# Design review: a minibinder against a Streptomyces VOC family protein

The target is a VOC family protein from an unclassified Streptomyces, and the sequence shown may be only one domain of it. VOC proteins share a fold that is often used to build metal-dependent enzymes.

Target sequence: MSSALTEPGTATETRSGVRRPPARLHHNNFYTEDLETTRHFYEDIAGLPLKVFWIEPVPEGQGTEQIGHAFFGLADGGFMAFMQYTESSVQATMVSGEQPTSVHIALKVDDEQQQEIRKQVEAEGYEHFFIDHGILRSLYVFDPNRLLVEFAVDPDGHKEMYQMEAERAHEMMRRFLAGDRTPTLPEKL

The site centres on a target strand running from His128 to Asp132. Around it lie Phe142, Arg146 and Leu148 on neighbouring strands, Arg118 and Glu122 on a helix, and loop residues including Thr101, Ser102, Gly125, Glu127, His133 and Leu185. It is a greasy surface with charged residues at its edges.

The binder is an 89-residue minibinder. Its first strand pairs with the target strand, and its third helix lies across the neighbouring surface.

Starting sequence: KKKMFSVEITRAELEDFEAAVRSMPGADKFTPEDVAKLFEARFPDQITEFEVDDDDDEDEDEVEERKIPFLIRMLRNIDGDFKRLVRLR

The two are predicted to dock like this:
């Protein structure tokens, strides 16, 4: 393995410890009011197999309350996870806020997967919308928990685009923070 | 039978729509419902209706009552991706 992490000229002001990004998203976690409807959407429609299910006691000591905790697998070994409380008053508390607009999860798929998901969400009555961003083709679906889920297809050339974007990312952010709002998003690849 | 909705559109079309709406007199006072109705009028062919089995048939007013909220939800989430459609008040 390379020892490039020990550059002689800069080691004295060095970054200490681990300087590599985490390997992947391990899991996210959401609340659901209906585990079986959620399982059907993610496993049967979206293709994420149920990999783990735990029944977990409530740490509060409020008697008999349990949490059902489902983990749906991604191809890279990560998960989308959903939990359901068994007591109605706790459930009501957990779902009381509006979902913030534009907060969503995006999952990478290929064209065949996206087309199949689109067909199935239409057949089962899930409202959805499709945007061709030019640099990305995105199917957005409102899941059974009012969560927006994006199934995104990268076009050919996306790796080269992201390599180029990484070279300028800091400068583009600096311009924005300094007040230059000139758009930099490519129109297409 | 109950109508559900989907939209198919490009970013370029959305950007043109945003610019057109922002240029209209009184645009600073538009509600999300106003914008959704303008979207429907501008892109009638990009909004697809599909049917889901239900015990009750809907009339045209009931369909419209459900279409506008769907468009508002869509536009609010697109606005998060495109700041020019965000309603800052």
């Amino acid at each position: 393995m390379s020892s490039a992490l020990t550059e002689p000229g800069t080691a004295t002001e060095t970054r200490s410890g681990v300087r590599r990004p985490p390997a992947r998203l391990h899991h996210n976690n959401f609340y659901t009011e209906d585990l079986e409807t959620t399982r059907h959407f993610y496993e049967d429609i979206a293709g994420l197999p149920l990999k783990v299910f735990w029944i977990e006691p409530v740490p509060e000591g409020q008697g008999t309350e349990q949490i059902g905790h489902a983990f749906f697998g991604l191809a890279d070994g990560g998960f989308m996870a959903f939990m359901q409380y068994t007591e109605s008053s706790v459930q009501a508390t957990m779902v009381s806020g509006e979902q913030p607009t534009s907060v969503h999860i995006a999952l990478k798929v290929d064209d065949e997967q996206q087309q199949e998901i689109r067909k199935q969400v239409e057949a089962e009555g899930y409202e959805h919308f499709f945007i061709d961003h030019g640099i990305l083709r995105s199917l957005y679906v409102f899941d059974p928990n009012r969560l927006l889920v994006e199934f995104a297809v990268d076009p050919d050339g996306h790796k080269e685009m992201y390599q180029m974007e990484a070279e300028r990312a800091h400068e583009m952010m600096r311009r924005f923070l300094a007040g230059d709002r000139t758009p930099t998003l490519p129109e297409k690849l | 039978k109950k109508k559900m909705f989907s939209v198919e559109i490009t970013r370029a079309e959305l950007e043109d729509f945003e610019a057109a709406v922002r240029s209209m007199p009184g645009a600073d006072k538009f509600t999300p419902e106003d914008v959704a109705k303008l979207f429907e009028a501008r892109f009638p062919d990009q909004i697809t209706e599909f049917e889901v089995d239900d015990d009750d048939d809907e009339d045209e007013d009931e369909v419209e009552e459900r279409k506008i909220p769907f468009l508002i939800r869509m536009l609010r989430n697109i606005d998060g991706d495109f700041k020019r459609l965000v309603r800052l008040r």

Structures and outcomes here are computed, not measured: each verdict on binding reflects how a structure prediction model judged the modelled interface. The starting sequence was the first parent sequence.

## The first strand and the start of helix 1

The predicted grip of the F5S + E8D + R84I mutant on the target was much looser than before, and the parent sequence stayed. In the parent, binder Phe5 on strand 1 lightly touched target Glu127 and His128, Glu8 formed a salt bridge with Arg118 and lay against Phe130, and Arg84 on helix 4 had no steady contact. The mutant gave no pose the model could trust, so its new contacts can't be read. Trading an aromatic ring for a small polar serine may have contributed, but the three swaps were not separated.

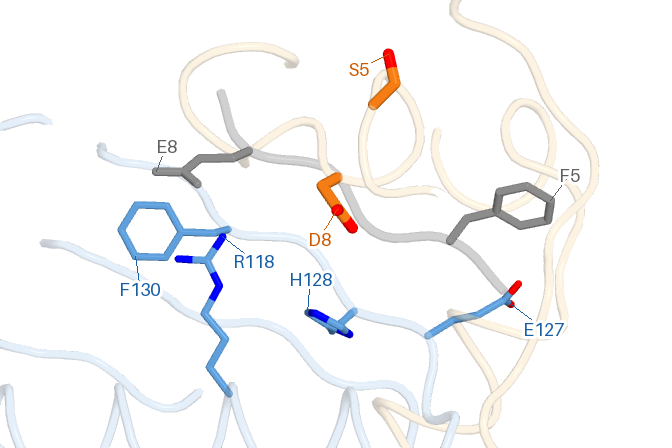
F5S and E8D on the binder's first strand, laid onto the earlier pose near target Arg118, Glu127, His128 and Phe130; the old side chains are gray, the new ones orange and the target's residues blue. Dashes in these pictures mark polar contacts in a single prediction; some don't hold up in repeat predictions, and the text doesn't count them.

Checked in silico, R11Y + F70S + R73N looked like a large binder downgrade, so the parent was kept. Arg11, at the start of helix 1, made a backbone-to-backbone bond with target Asp132, while its side chain bonded to the backbone of His133 and rested on His133 and Leu185. On helix 3, Phe70 covered Glu127, His128 and Phe142, and Arg73 paired with Glu127. The model found no dependable placement for the mutant. Serine is probably too small and polar to replace Phe70's greasy surface, though any of the swaps could have done the harm.

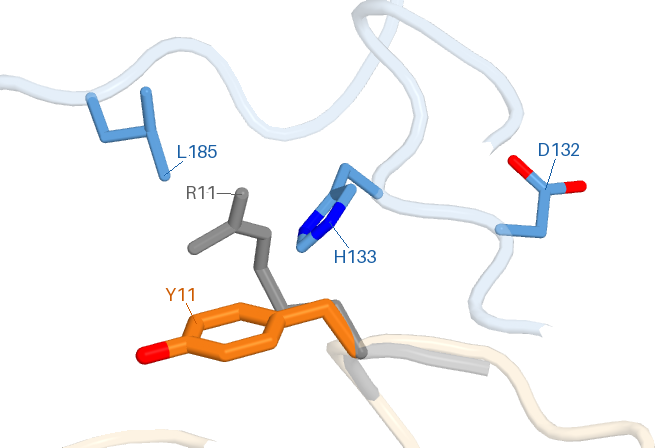
R11Y at the start of helix 1, beside target Asp132, His133 and Leu185.

For R11Q + A27V + I78T, predicted affinity decreased strongly relative to the parent sequence, which again stood. Arg11 had the contacts just described, Ala27 sat in a loop away from the target, and Ile78 on helix 3 lay against Phe129 and Ile131. No reliable pose emerged. A likely factor is threonine's polarity in a spot lined by greasy target residues, but glutamine's loss of charge at position 11 came at the same time.

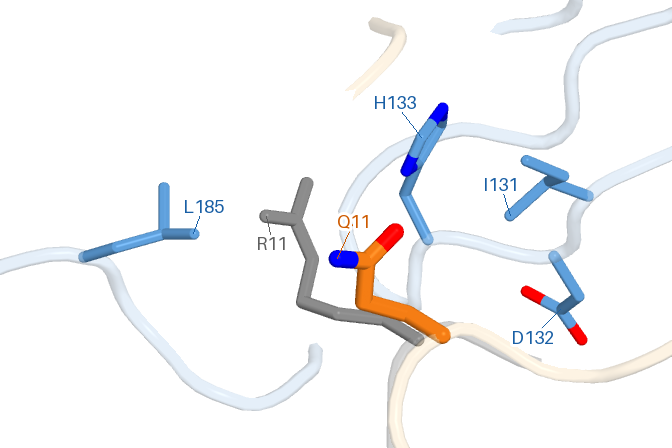
R11Q beside target Ile131, Asp132, His133 and Leu185.

## Strand 1 facing helix 3

Against the parent sequence, E8G + F70L + M74Y was predicted to lose on binding by a wide margin, and it was not carried forward. Glu8 held the salt bridge to target Arg118, Phe70 covered Glu127, His128 and Phe142, and Met74 on helix 3 sat against Phe129. The modelled complex did not settle. Glycine has no side chain, so the bridge to Arg118 could not form, which may be part of the reason; the other two swaps altered the greasy helix face at the same time.

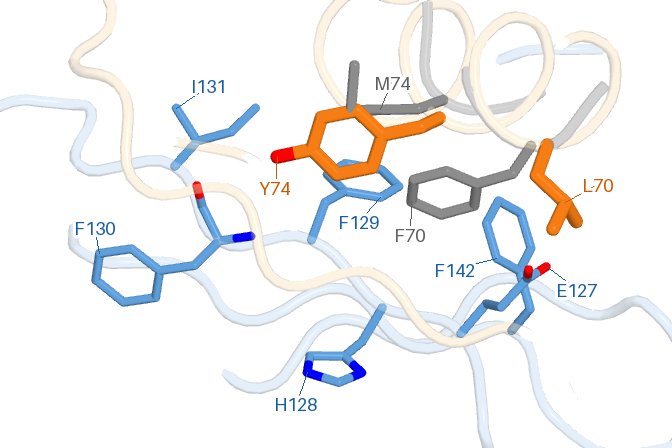
F70L and M74Y on helix 3, laid onto the earlier pose near target Glu127, His128, Phe129, Phe130, Ile131 and Phe142.

The V7M + N77H + R84M mutant's modelled grip was far looser than the parent's, and the parent was unchanged. Val7 on strand 1 held target His128 and Phe130 through backbone bonds. Asn77 on helix 3 used its side chain to bond to the backbone of Ser102 and also rested on Leu148, while Arg84 had no steady contact. No trustworthy pose was produced. The contacts don't explain this: methionine also has a backbone able to pair, and nothing shows which swap was costly.

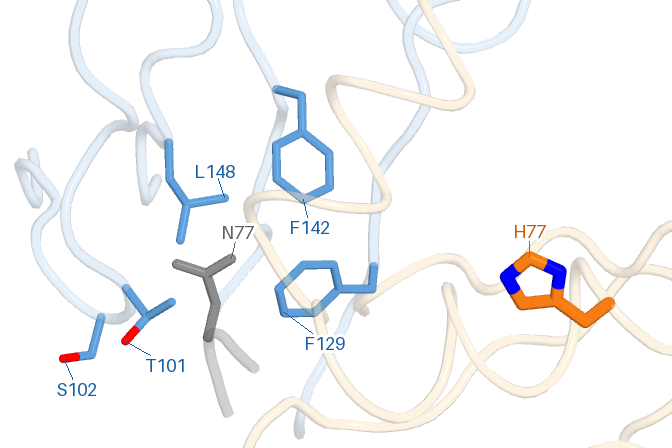
N77H on helix 3, laid onto the earlier pose near target Thr101, Ser102, Phe129, Phe142 and Leu148.

In silico, S6A + R73V + N77T looked like a severe binder downgrade and was set aside. Ser6 on strand 1 lay against target His128, Arg73 paired with Glu127 and rested on Phe142, and Asn77 bonded to the Ser102 backbone. The model could not place the mutant with confidence. Valine carries no charge to answer Glu127, a plausible contributor, but the three changes can't be told apart.

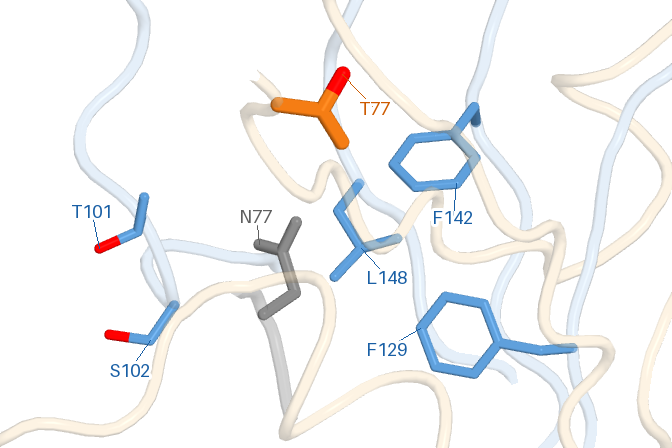
N77T on helix 3, laid onto the earlier pose near target Thr101, Ser102, Phe129, Phe142 and Leu148.

## Along the paired strand and its turn into helix 1

For I9M + R11D + I78M, predicted affinity decreased relative to the parent sequence, which remained in place. This time the pose held. Met9 kept Ile9's backbone bonds to target Phe130 and Asp132. Asp11 kept the backbone bond to Asp132, but its side chain now bonded to the side chain of His133 instead of its backbone, and the contact with Leu185 was gone. Met78 still met Phe129 but not Ile131, and the unchanged Asn77 lost its bond to Ser102. Aspartate is shorter than arginine, which probably explains the lost reach to Leu185.

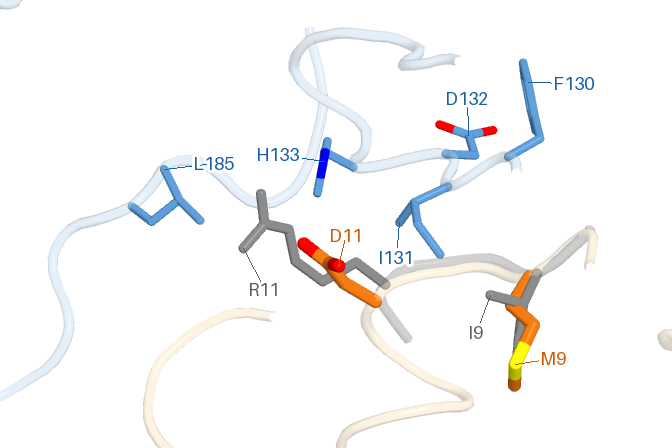
I9M and R11D beside target Phe130, Ile131, Asp132, His133 and Leu185.

Against the parent sequence, R11P + R76Y + F82K was expected to lose heavily on binding, and no swap was kept. Arg11 had its bonds to target Asp132 and His133, Arg76 on helix 3 rested on Thr101, and Phe82 on helix 4 had no steady contact. The mutant yielded no credible pose. Proline is short and uncharged, so it probably could not replace arginine's side-chain hold on His133, though the other swaps may have mattered too.

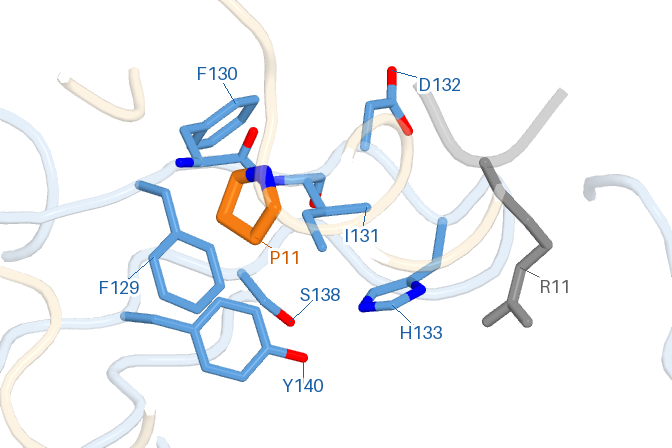
R11P, laid onto the earlier pose near target Phe129, Phe130, Ile131, Asp132, His133, Ser138 and Tyr140.

The S6A + V7T + E8D mutant's predicted grip was looser than before, and the parent stayed. Yet the contacts looked almost untouched. Ala6 still lay against target His128, Thr7 kept both backbone bonds to His128 and Phe130, and Asp8 kept both the salt bridge to Arg118 and the contact with Phe130. Phe5 even gained a backbone bond to Glu127. The contacts therefore give no reason for the drop.

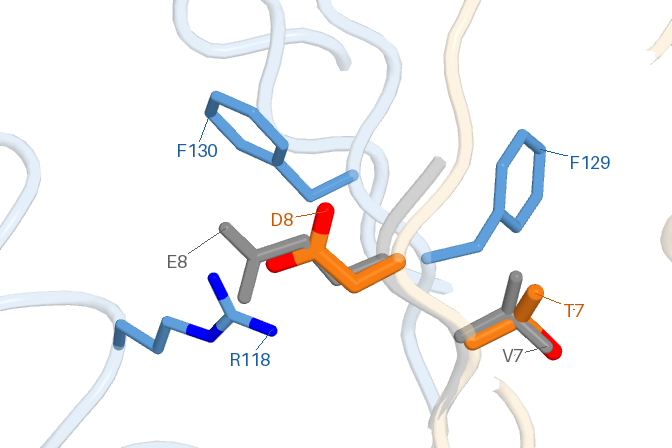
V7T and E8D on strand 1 beside target Arg118, Phe129 and Phe130.

## Helix 3, its neighbours and the Thr101 loop

Checked in silico, T10S + R76K + R84W looked like a major binder downgrade, leaving the parent as it was. Thr10 on strand 1 only grazed target Ile131 and Asp132, Arg76 rested on Thr101, and Arg84 had no steady contact. No pose could be relied on. The contacts leave this unexplained, since the swaps fell where the parent held the target lightly or not at all, and lysine keeps arginine's positive charge.

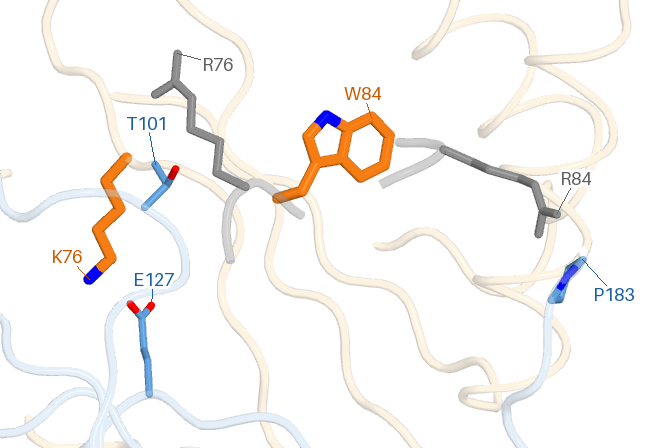
R76K and R84W, laid onto the earlier pose near target Thr101, Glu127 and Pro183.

For F50H + M74R + G80H, predicted affinity fell sharply relative to the parent sequence, which was retained. Phe50 on strand 2 covered target Glu122, Gly125 and His128, Met74 sat on Phe129, and Gly80 in a loop brushed Ser102. The mutant had no dependable pose. Placing arginine's charge against greasy Phe129 is a plausible cause, though the loss of Phe50 could equally have mattered.

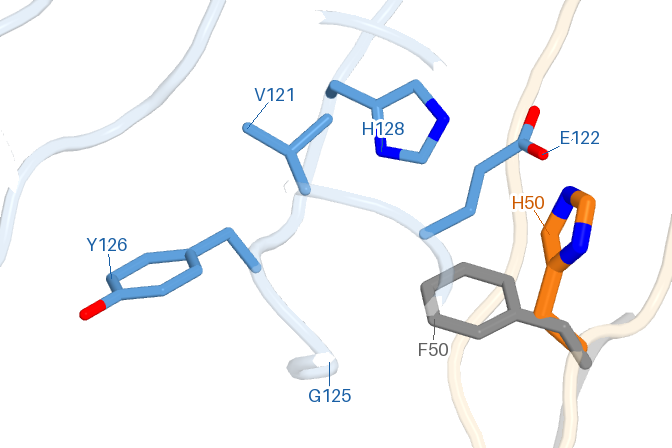
F50H on strand 2 beside target Val121, Glu122, Gly125, Tyr126 and His128.

Against the parent sequence, P69R + R76N + I78V was predicted to win on binding, and all three swaps were carried forward. Position 69 on helix 3 had no steady contact before or after. Asn76 kept Arg76's contact with target Thr101. Val78 touched Phe129, Ile131 and Ser102 only lightly, where Ile78 had sat firmly on the first two. Elsewhere, Met4 lost its contact with Glu127 and Val7 its backbone bond to His128. The listed contacts thinned overall, so they don't explain the gain, and no one swap can be credited.

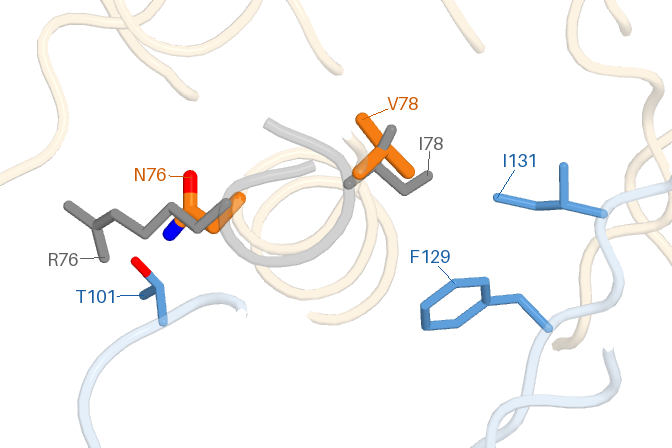
R76N and I78V on helix 3 beside target Thr101, Phe129 and Ile131.

The K37N + E58D + N77H mutant's modelled grip was tighter than that of this new parent, and its three swaps were added to it. Position 37 on helix 2 and position 58 in a loop had no steady contact before or after. His77 gave up Asn77's side-chain bond to the backbone of target Ser102 but rested on Thr101, Phe142 and Leu148, where Asn77 had met only Leu148. Val78 now sat firmly on Phe129, while Lys83 lost a bond to Ser102. Histidine's larger aromatic ring may suit this patch, but N77H was not tested alone.

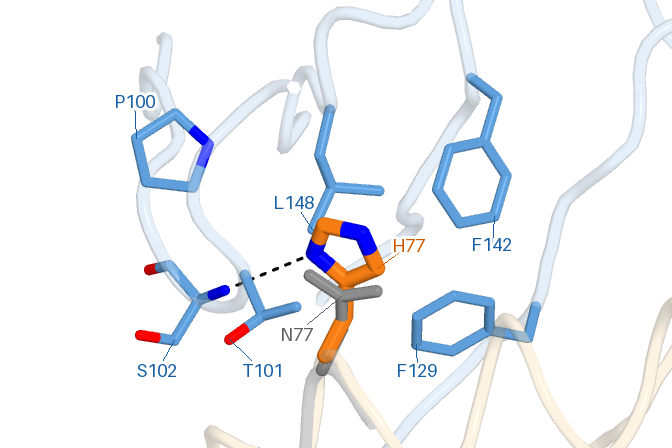
N77H on helix 3 beside target Pro100, Thr101, Ser102, Phe129, Phe142 and Leu148.

## Both ends of the interface together

In silico, M4K + E8D + H77N looked like a binder downgrade, so the parent sequence kept its place. Lys4 on strand 1 touched target Gly125 and Glu127 only lightly, where Met4 had rested on Gly125. Asp8 kept the bridge to Arg118 but lost Phe130. Asn77 regained its bond to the Ser102 backbone but lost Thr101 and Phe142. Ser6 lost its side-chain bonds to His128, while Phe50 gained Gly125 and Lys83 a bond to Ser102. Asparagine's smaller side chain probably covers less of the surface, but the drop can't be pinned on it.

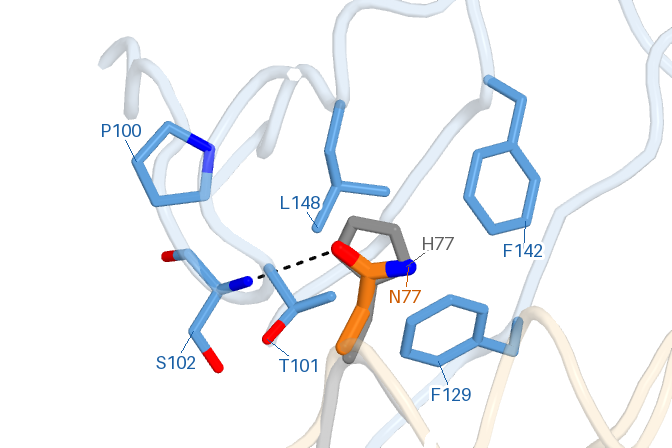
H77N on helix 3 beside target Pro100, Thr101, Ser102, Phe129, Phe142 and Leu148.

For E8F + L14R + R73M, predicted affinity dropped greatly relative to the parent sequence, which was left unaltered. Phe8 rested on target Phe130 and Asp132 but lost the salt bridge to Arg118. Arg14 on helix 1 only skimmed Ile131, where Leu14 had sat firmly. Met73 kept Phe142 but lost the salt bridge to Glu127. Neither phenylalanine nor methionine carries a charge, so losing both bridges is a likely reason, with L14R a possible contributor.

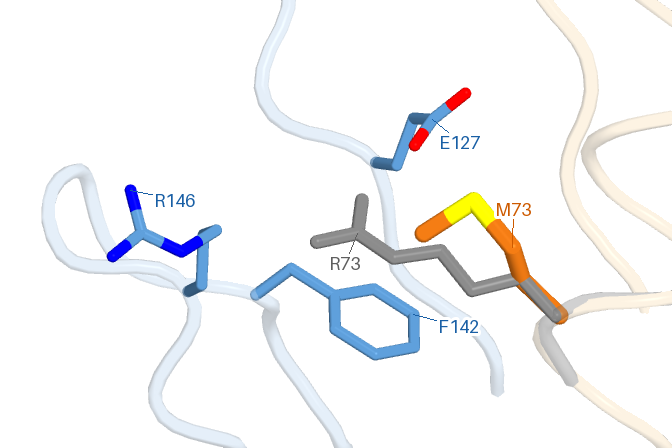
R73M on helix 3 beside target Glu127, Phe142 and Arg146.

Against the parent sequence, M4K + E15D + H77N was predicted to lose on binding, and the parent was not replaced. Lys4 moved its contact from target Gly125 to Glu127, and position 15 on helix 1 had no steady contact either way. Asn77 again traded Thr101 and Phe142 for the bond to the Ser102 backbone. Phe50 gained Gly125, but Ser6 lost its bonds to His128 and Arg11 its side-chain bond to the His133 backbone. Those lost polar bonds may account for the drop, though which swap caused them is unclear.

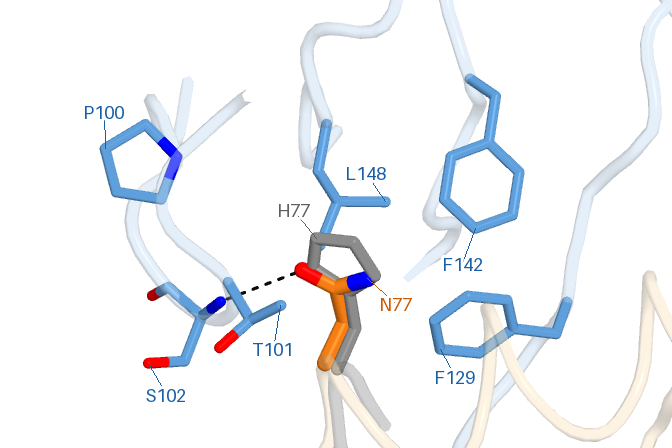
H77N on helix 3 beside target Pro100, Thr101, Ser102, Phe129, Phe142 and Leu148.

## The resulting design

The best design overall was the parent left standing, which carries P69R, R76N, I78V, K37N, E58D and N77H. It was predicted to bind far better than the starting sequence.

Final sequence: KKKMFSVEITRAELEDFEAAVRSMPGADKFTPEDVANLFEARFPDQITEFEVDDDDDDDEDEVEERKIRFLIRMLNHVDGDFKRLVRLR

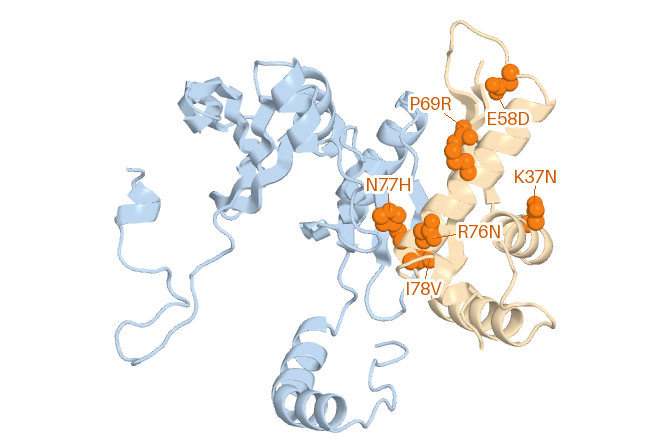
The whole final complex, with the target pale blue, the binder pale orange and the side chains that differ from the start shown as orange spheres.

## What this target wants from a binder

The predictions favor a binder strand paired with target residues 128 to 132, with Val7 and Ile9 bonding through their backbones and Ser6 meeting His128. Substitutions at these three positions appeared only in mutants that lost, but never alone.

Charge matters at the edges. Glu8 faces Arg118, and Arg73 faces Glu127. Every mutant that removed either charge was predicted far worse. Aspartate at position 8 can keep the bridge, yet the mutants carrying it also lost. Arg11 is worth keeping for its reach to His133 and Leu185: tyrosine, glutamine, aspartate and proline there all came in losing combinations.

The middle wants greasy side chains: Leu14, Phe50, Phe70 and Met74. Polar or charged replacements at these positions should be avoided, and even F70L and M74Y came in a losing mutant. At position 78, valine was carried forward, while threonine and methionine were not.

At position 77, the predictions lean towards histidine, with some doubt. It came in with a gain, and both mutants that returned it to asparagine lost, but each of those also carried M4K. N77H had also been part of an earlier mutant that fared far worse. Met4 looks safer than lysine.

Finally, a lack of contact does not make a position free to change. Arg84 touched nothing steadily, yet every mutant that altered it was predicted far worse, always alongside other swaps. Testing single swaps at positions 77, 78 and 84 would settle much of what these combinations leave open.